Biochemist: The target is a bacterial enoyl-CoA hydratase: MSDFVYGSSQAKFTSAFPMIGFCADSGSTFSLPARMGYARAKQFLMLSETLDAPAAKAAGLIDYLVEPDDLFAAAEATALKLAAGPTRAYGGIKRTMLTGRLQGLEALLEDEIQELARLSTSDDAWEGMTAFAARRPPRFTGR

The starting minibinder is: GKSAAQRRKENLERAKRMSERLQKITRKEGKGPVFVNYENGAVIINVLHSEEEFERDLKALEAEIEAADAAIAAE

Co-folded model of the target and the binder:
């Protein structure tokens, strides 16, 4: 499942074409509702729609629209920020969000508690709290 | 100018180079990897859970580059 999607005005999303390549890789019938909502994803798939970049942004397939020449630079800035951040905590966020989709609210709350306990002993959790209290930028190690 | 297949290959290679640079950064710090991919005018970023996932995604990206090479050769 895609965490961040940067699209240019040249991007097009076709349910038939991206579906074939995407389905071989990721199971788009699971991933598209997460971005578009169930009803919109069903319509996109069943009607074999093609969405241009503005429509894809409105539908939730693109997170940020940028000019084609800025596409990789904008994406790189975000990727570097993520790489400098607490990637272990990011993994926990993704894991609990997935669990919530599959297991319901009670199981999600239990998993969130367990993940917070696991992360609470990390260097990044301590650095994050300390930096926040000191009103300075955190220096994360991913540990 | 360049064909669509050539532009696709260039963008895929740029995504590969970016992913490899990010891998060096995260490995140096002992962090989980960040992967960058390209598809149909979009750049996709994923925070991965393991180096195994990174190698899997890199292999898939390299396969797409090989497919783009084949498409260019068929022009």
């Amino acid at each position: 499942m895609s965490d961040f999607v940067y699209g240019s005005s040249q991007a097009k999303f076709t349910s038939a074409f991206p579906m074939i390549g995407f389905c071989a890789d990721s199971g788009s019938t699971f991933s598209l509702p997460a971005r578009m909502g169930y009803a919109r994803a069903k319509q996109f798939l069943m009607l074999s729609e093609t969405l241009d970049a503005p429509a894809a942004k409105a539908a939730g397939l693109i997170d940020y629209l940028v000019e084609p020449d800025d596409l990789f630079a904008a994406a790189e800035a975000t990727a570097l920020k993520l790489a400098a951040g607490p990637t272990r905590a990011y993994g926990g966020i993704k894991r609990t969000m997935l669990t919530g989709r599959l297991q319901g609210l009670e199981a999600l709350l239990e998993d969130e508690i367990q993940e917070l306990a696991r992360l609470s002993t990390s260097d990044d959790a301590w650095e994050g709290m300390t930096a926040f209290a000191a009103r300075r930028p955190p220096r994360f190690t991913g540990r | 100018g360049k064909s669509a297949a050539q532009r696709r290959k260039e963008n895929l290679e740029r995504a590969k180079r970016m992913s490899e640079r990010l891998q060096k950064i995260t490995r140096k710090e002992g962090k989980g990897p960040v992967f960058v991919n390209y598809e149909n005018g979009a750049v996709i970023i994923n925070v991965l859970h393991s180096e195994e996932e990174f190698e899997r995604d890199l292999k898939a990206l390299e396969a797409e580059i090989e497919a783009a090479d084949a498409a260019i050769a068929a022009e």

Structural biologist: All the structures and binding changes here are computational predictions, not observations.

Biochemist: The first variant changes the binder's arginine 21 to tyrosine, glutamate 39 to valine, alanine 42 to tyrosine and valine 47 to aspartate. Arg21 forms a salt bridge with target Glu76, and Val47 rests against target Leu82, Thr87 and Tyr90. Is this neutral for binding?

Structural biologist: No, it's predicted to be very detrimental. Tyr42 gains contacts, but the salt bridge disappears and Asp47 lets go of Leu82 and Thr87. A charge may suit that largely nonpolar patch poorly, though no replacement can be blamed alone.

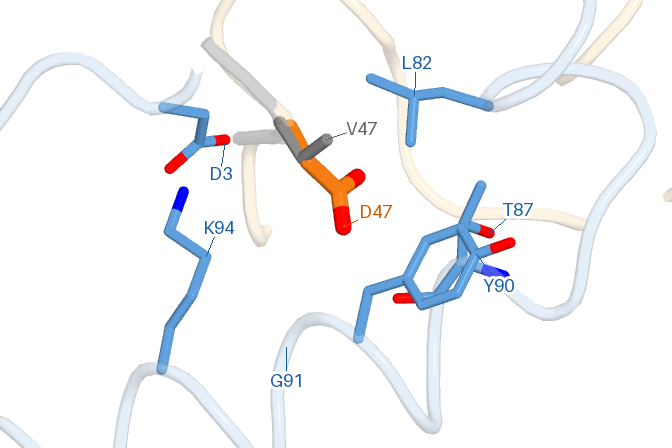
Valine 47 to aspartate near target Leu82, Thr87 and Tyr90, with the old side chain gray, the new one orange and target residues blue. Here and below, any dashes link polar atoms that lie close in one sampled model; the discussion ignores those that don't recur across predictions.

Biochemist: Take lysine 31 to tyrosine, valine 43 to tryptophan, isoleucine 45 to tyrosine and asparagine 46 to leucine. Val43 and Ile45, in the binder's second strand, pair with the target's backbone at Asp3, Phe4 and Tyr6, and both touch its Ala75. How does the complex fare?

Structural biologist: Its formation is predicted to be strongly disfavoured. The binder shifts, the strand pairing is lost, and Tyr31 lacks Lys31's hydrogen bonds to the target backbone. The two strand aromatics are probably too bulky.

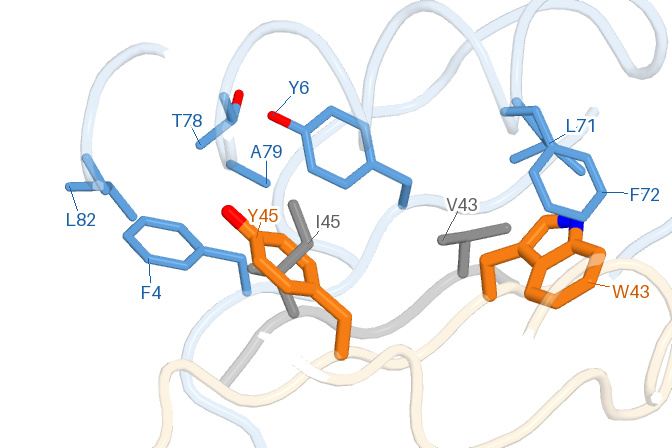
Isoleucine 45 to tyrosine and valine 43 to tryptophan, with target Phe4, Tyr6, Phe72 and Ala79.

Biochemist: Does glutamate 39 to arginine sacrifice binding strength? Glu39, in the first strand, has no lasting target contact.

Structural biologist: No, predicted strength is preserved. Arginine makes none either, which probably explains why reversing the charge matters little.

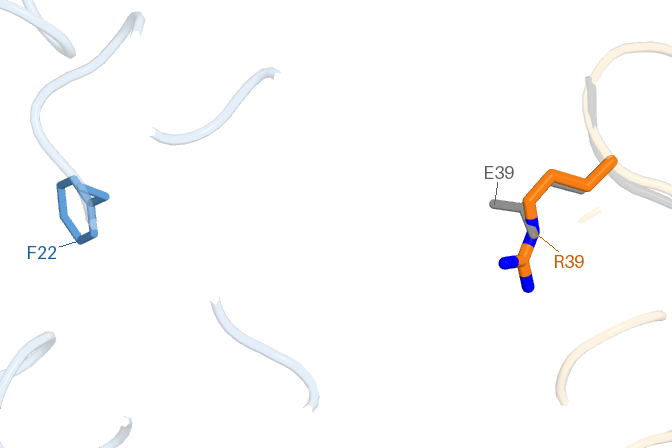
Glutamate 39 to arginine, with target Phe22.

Biochemist: Is valine 43 to lysine neutral by itself? The valine sits against target Leu71, Phe72 and Ala75.

Structural biologist: No, the model finds it highly detrimental. Lysine keeps those neighbours and the backbone pairing, but binder Tyr38 loses target Phe72. Placing a charge among hydrophobic side chains is the likely cost.

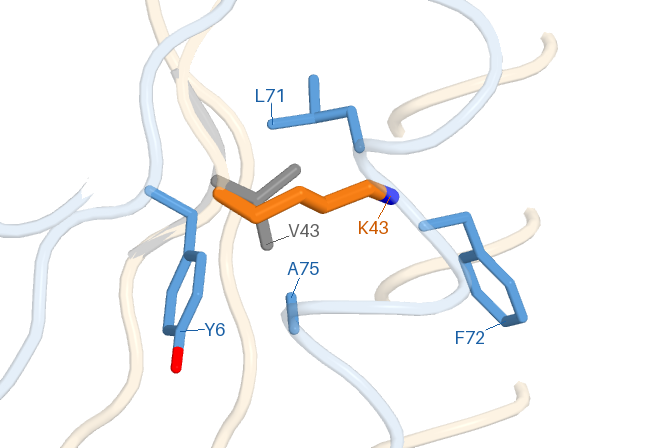
Valine 43 to lysine, with target Tyr6, Leu71, Phe72 and Ala75.

Biochemist: Predict the outcome of methionine 18 to arginine, glycine 30 to tyrosine, asparagine 40 to phenylalanine and asparagine 46 to tyrosine. Met18, in the first helix, lies on target Phe72 and Glu76, while Asn46 hydrogen-bonds to the backbone of target Asp3.

Structural biologist: The complex is expected to be much less favoured. Arg18 gains a salt bridge to Glu76 but leaves Phe72, and Tyr46 trades the hydrogen bond for contact with target Met1 and Ser2. The gains seemingly cannot cover the losses.

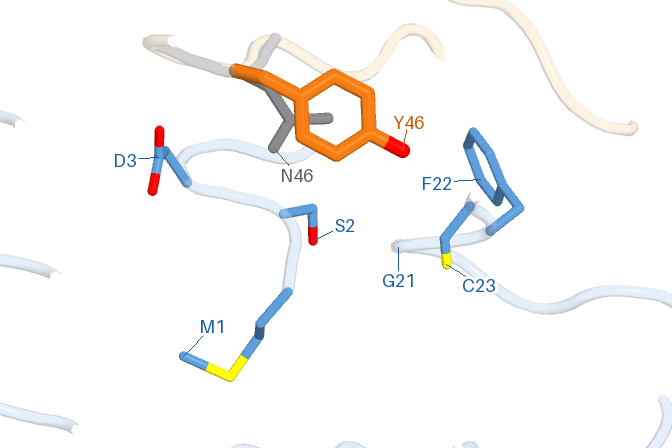
Asparagine 46 to tyrosine, with target Met1, Ser2 and Asp3.

Biochemist: Does glutamate 29 to glutamine cost strength? Glu29 ends the first helix and has no stable partner on the target.

Structural biologist: No, modelled strength holds. Glutamine only grazes the target, presumably too lightly to matter.

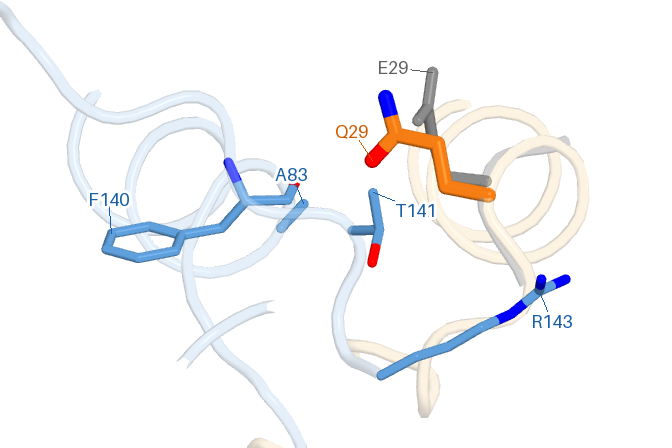
Glutamate 29 to glutamine, with target Ala83, Phe140, Thr141 and Arg143.

Biochemist: Now glutamate 29 to alanine, glutamate 39 to alanine, glycine 41 to alanine and isoleucine 45 to histidine. Gly41 pairs with target Ser8, and Ile45 nestles among target Phe4, Tyr6, Ala75, Thr78 and Ala79. Is binding unchanged?

Structural biologist: No, it's predicted to weaken. Ala41 keeps its pairing. His45 hydrogen-bonds to Ala75's backbone and reaches target Leu82, but stops packing against Phe4. A polar ring may fit this pocket poorly.

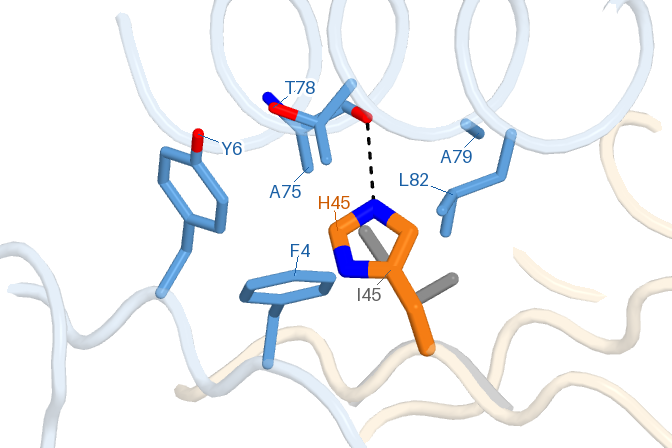
Isoleucine 45 to histidine, with target Phe4, Tyr6, Ala75 and Leu82.

Biochemist: What does isoleucine 45 to asparagine, alone in that pocket, do to the complex?

Structural biologist: Formation is predicted to be disfavoured. Asparagine keeps the strand pairing and bonds to the backbone of target Ala75, but packs only against Ala79. One hydrogen bond apparently cannot replace isoleucine's hydrophobic surface.

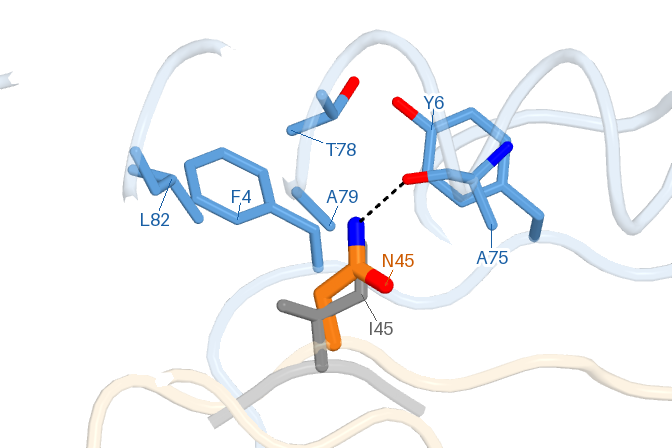
Isoleucine 45 to asparagine, with target Phe4, Tyr6, Ala75 and Ala79.

Biochemist: Consider asparagine 11 to tryptophan, glycine 41 to serine, valine 43 to isoleucine and isoleucine 45 to methionine. Asn11 touches target Phe72, and the others pair with the target's strand region. Is strength sacrificed?

Structural biologist: Yes, computed strength drops. Ile43 and Met45 keep their contacts and Trp11 adds target Leu71, although binder Tyr38 again loses Phe72. Crowding there is possible, but the contacts don't settle the cause.

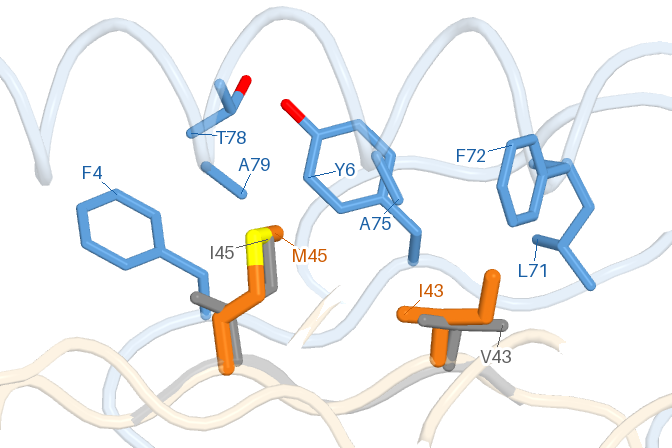
Isoleucine 45 to methionine and valine 43 to isoleucine, with target Phe4, Tyr6, Leu71 and Phe72.

Biochemist: Are glutamate 29 to lysine, tyrosine 38 to phenylalanine, glycine 41 to aspartate and histidine 49 to leucine neutral together? Tyr38 contacts target Phe72, Gly41 target Ser8, and His49 target Gly91.

Structural biologist: Yes, about neutral in the prediction. Phe38 still meets Phe72, suggesting the hydroxyl is dispensable. Asp41 gives up Ser8 for target Gln10 and Ala11, and Leu49 adds target Arg95, so gains and losses may cancel.

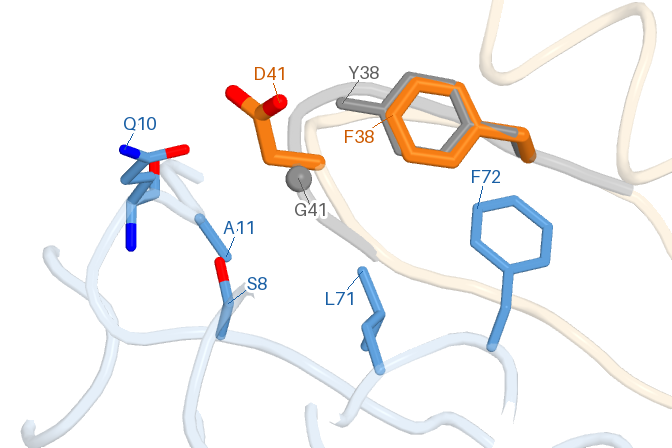
Glycine 41 to aspartate and tyrosine 38 to phenylalanine, with target Ser8, Gln10, Ala11 and Phe72.

Biochemist: What do you expect from glycine 32 to leucine? This loop glycine offers only a backbone hydrogen bond to target Thr87.

Structural biologist: Complex formation is predicted to be favoured. Leucine keeps the bond and lies against target Thr87 and Arg88, probably covering surface that glycine leaves bare. Binder Ile25 also gains target Ala83, and Lys31 gains Thr87. This variant becomes the baseline.

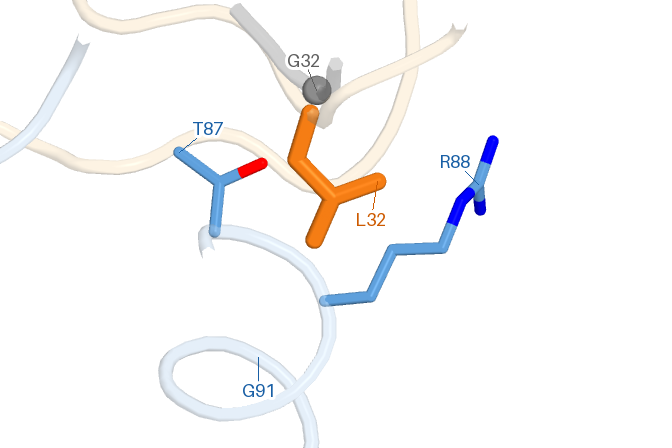
Glycine 32 to leucine, with target Thr87, Arg88 and Gly91.

Biochemist: On that baseline, do alanine 15 to valine, lysine 28 to proline, glutamate 55 to aspartate and glutamate 64 to lysine sacrifice strength? Ala15 just brushes target Phe72, and the rest make no regular contact.

Structural biologist: No, predicted strength improves, and all four join the baseline. Val15 now packs against Phe72, while the others stay clear of the target. Its extra hydrophobic bulk is a plausible reason, but no variant isolates it.

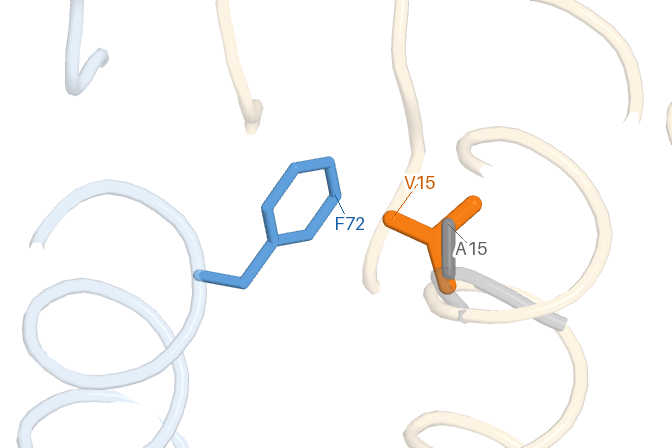
Alanine 15 to valine, with target Phe72.

Biochemist: Next come asparagine 11 to leucine, glycine 30 to glutamate, leucine 32 to alanine and asparagine 46 to histidine. Gly30 bonds through its backbone to target Arg88, which Leu32 also touches, and Asn46 bonds to target Asp3. Is this neutral?

Structural biologist: No, it's modelled as detrimental. Ala32 loses Arg88, His46 bonds to target Met1 instead, and binder Lys31 loses its bonds to target Ala83 and Ala84. A looser loop could explain it.

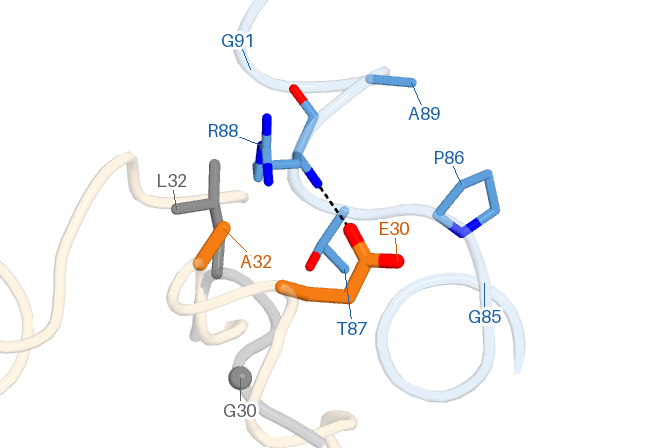
Glycine 30 to glutamate and leucine 32 to alanine, with target Pro86, Thr87 and Arg88.

Biochemist: Predict the effect of arginine 21 to histidine, leucine 32 to phenylalanine, isoleucine 44 to glutamine and histidine 49 to glutamine. These currently meet target Glu76, Thr87 and Arg88, Ser2, and, faintly, Arg95, respectively.

Structural biologist: The complex is predicted to be essentially unaffected. The salt bridge goes, but Phe32 extends to target Gly91 and Gln49 hydrogen-bonds to Arg95. Either the bridge matters little or these contacts compensate.

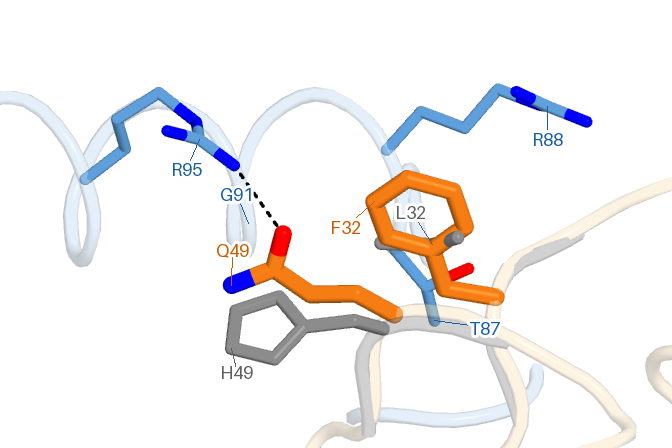
Leucine 32 to phenylalanine and histidine 49 to glutamine, with target Thr87, Arg88, Gly91 and Arg95.

Biochemist: Is strength lost with valine 34 to serine, tyrosine 38 to leucine, glycine 41 to leucine and asparagine 46 to phenylalanine? Val34 rests on target Ala79, Leu82 and Ala83, and the others hold target Phe72, Ser8 and Asp3.

Structural biologist: Yes, the predicted loss is large. The binder cannot be placed reliably, so its new contacts are unknown. Disturbing several anchors at once may be too much.

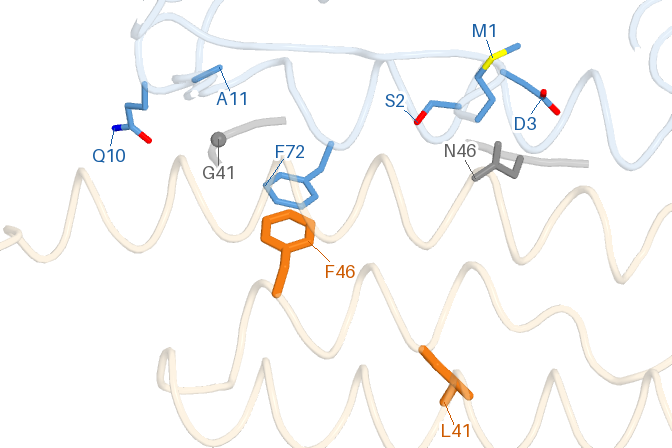
Glycine 41 to leucine and asparagine 46 to phenylalanine, laid onto the baseline pose, with target Ser2, Asp3, Gln10 and Ala11.

Biochemist: Is alanine 71 to glutamate neutral? Ala71 sits in the binder's second helix, without target contacts.

Structural biologist: Yes, neutral as predicted, probably because glutamate also stays away from the interface.

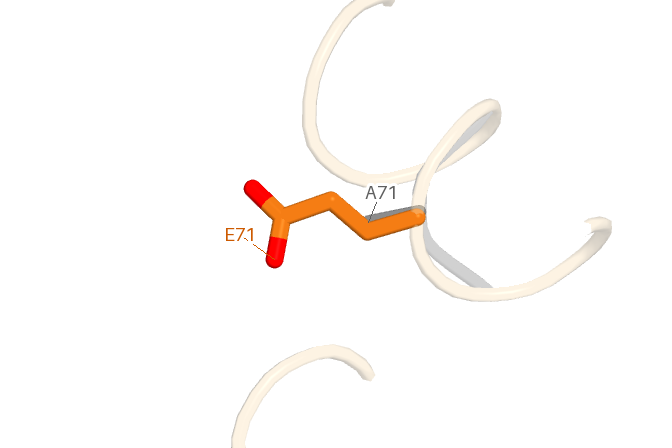
Alanine 71 to glutamate, with no target residue near enough to draw.

Biochemist: Which design is best overall?

Structural biologist: The baseline carrying Val15, Pro28, Leu32, Asp55 and Lys64, which has a confidently modelled interface and is predicted to bind better than the start: GKSAAQRRKENLERVKRMSERLQKITRPEGKLPVFVNYENGAVIINVLHSEEEFDRDLKALEAKIEAADAAIAAE

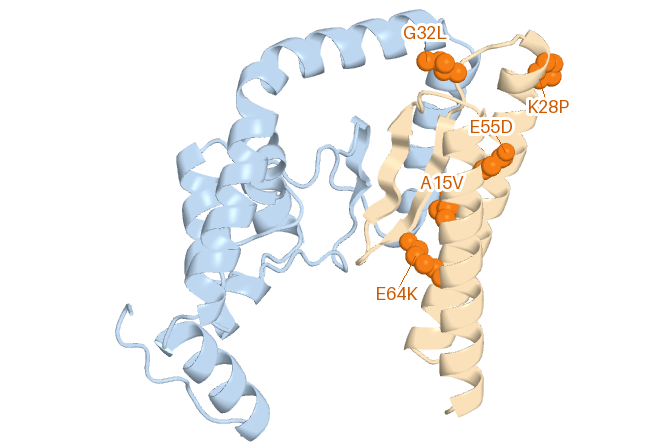
The final complex, with the target pale blue, the binder pale orange and the changed side chains as orange spheres.

Biochemist: So what does this target want from a binder?

Structural biologist: The predictions favour a strand paired with the target's backbone from Asp3 to Ser8, with branched hydrophobic side chains at binder positions 43 and 45. Around target Phe72 they favour nonpolar packing from binder Val15, Met18 and an aromatic at 38. In the binder's loop, they favour leucine at 32, or possibly phenylalanine, against target Thr87 and Arg88.

Binder Lys31, Val34, Asn46 and Val47 look worth keeping, though they change only alongside other replacements, while positions 29, 39 and 71 appear tolerant. The predictions argue against a positive charge at 43, polar side chains at 45 and, less certainly, large aromatics at either.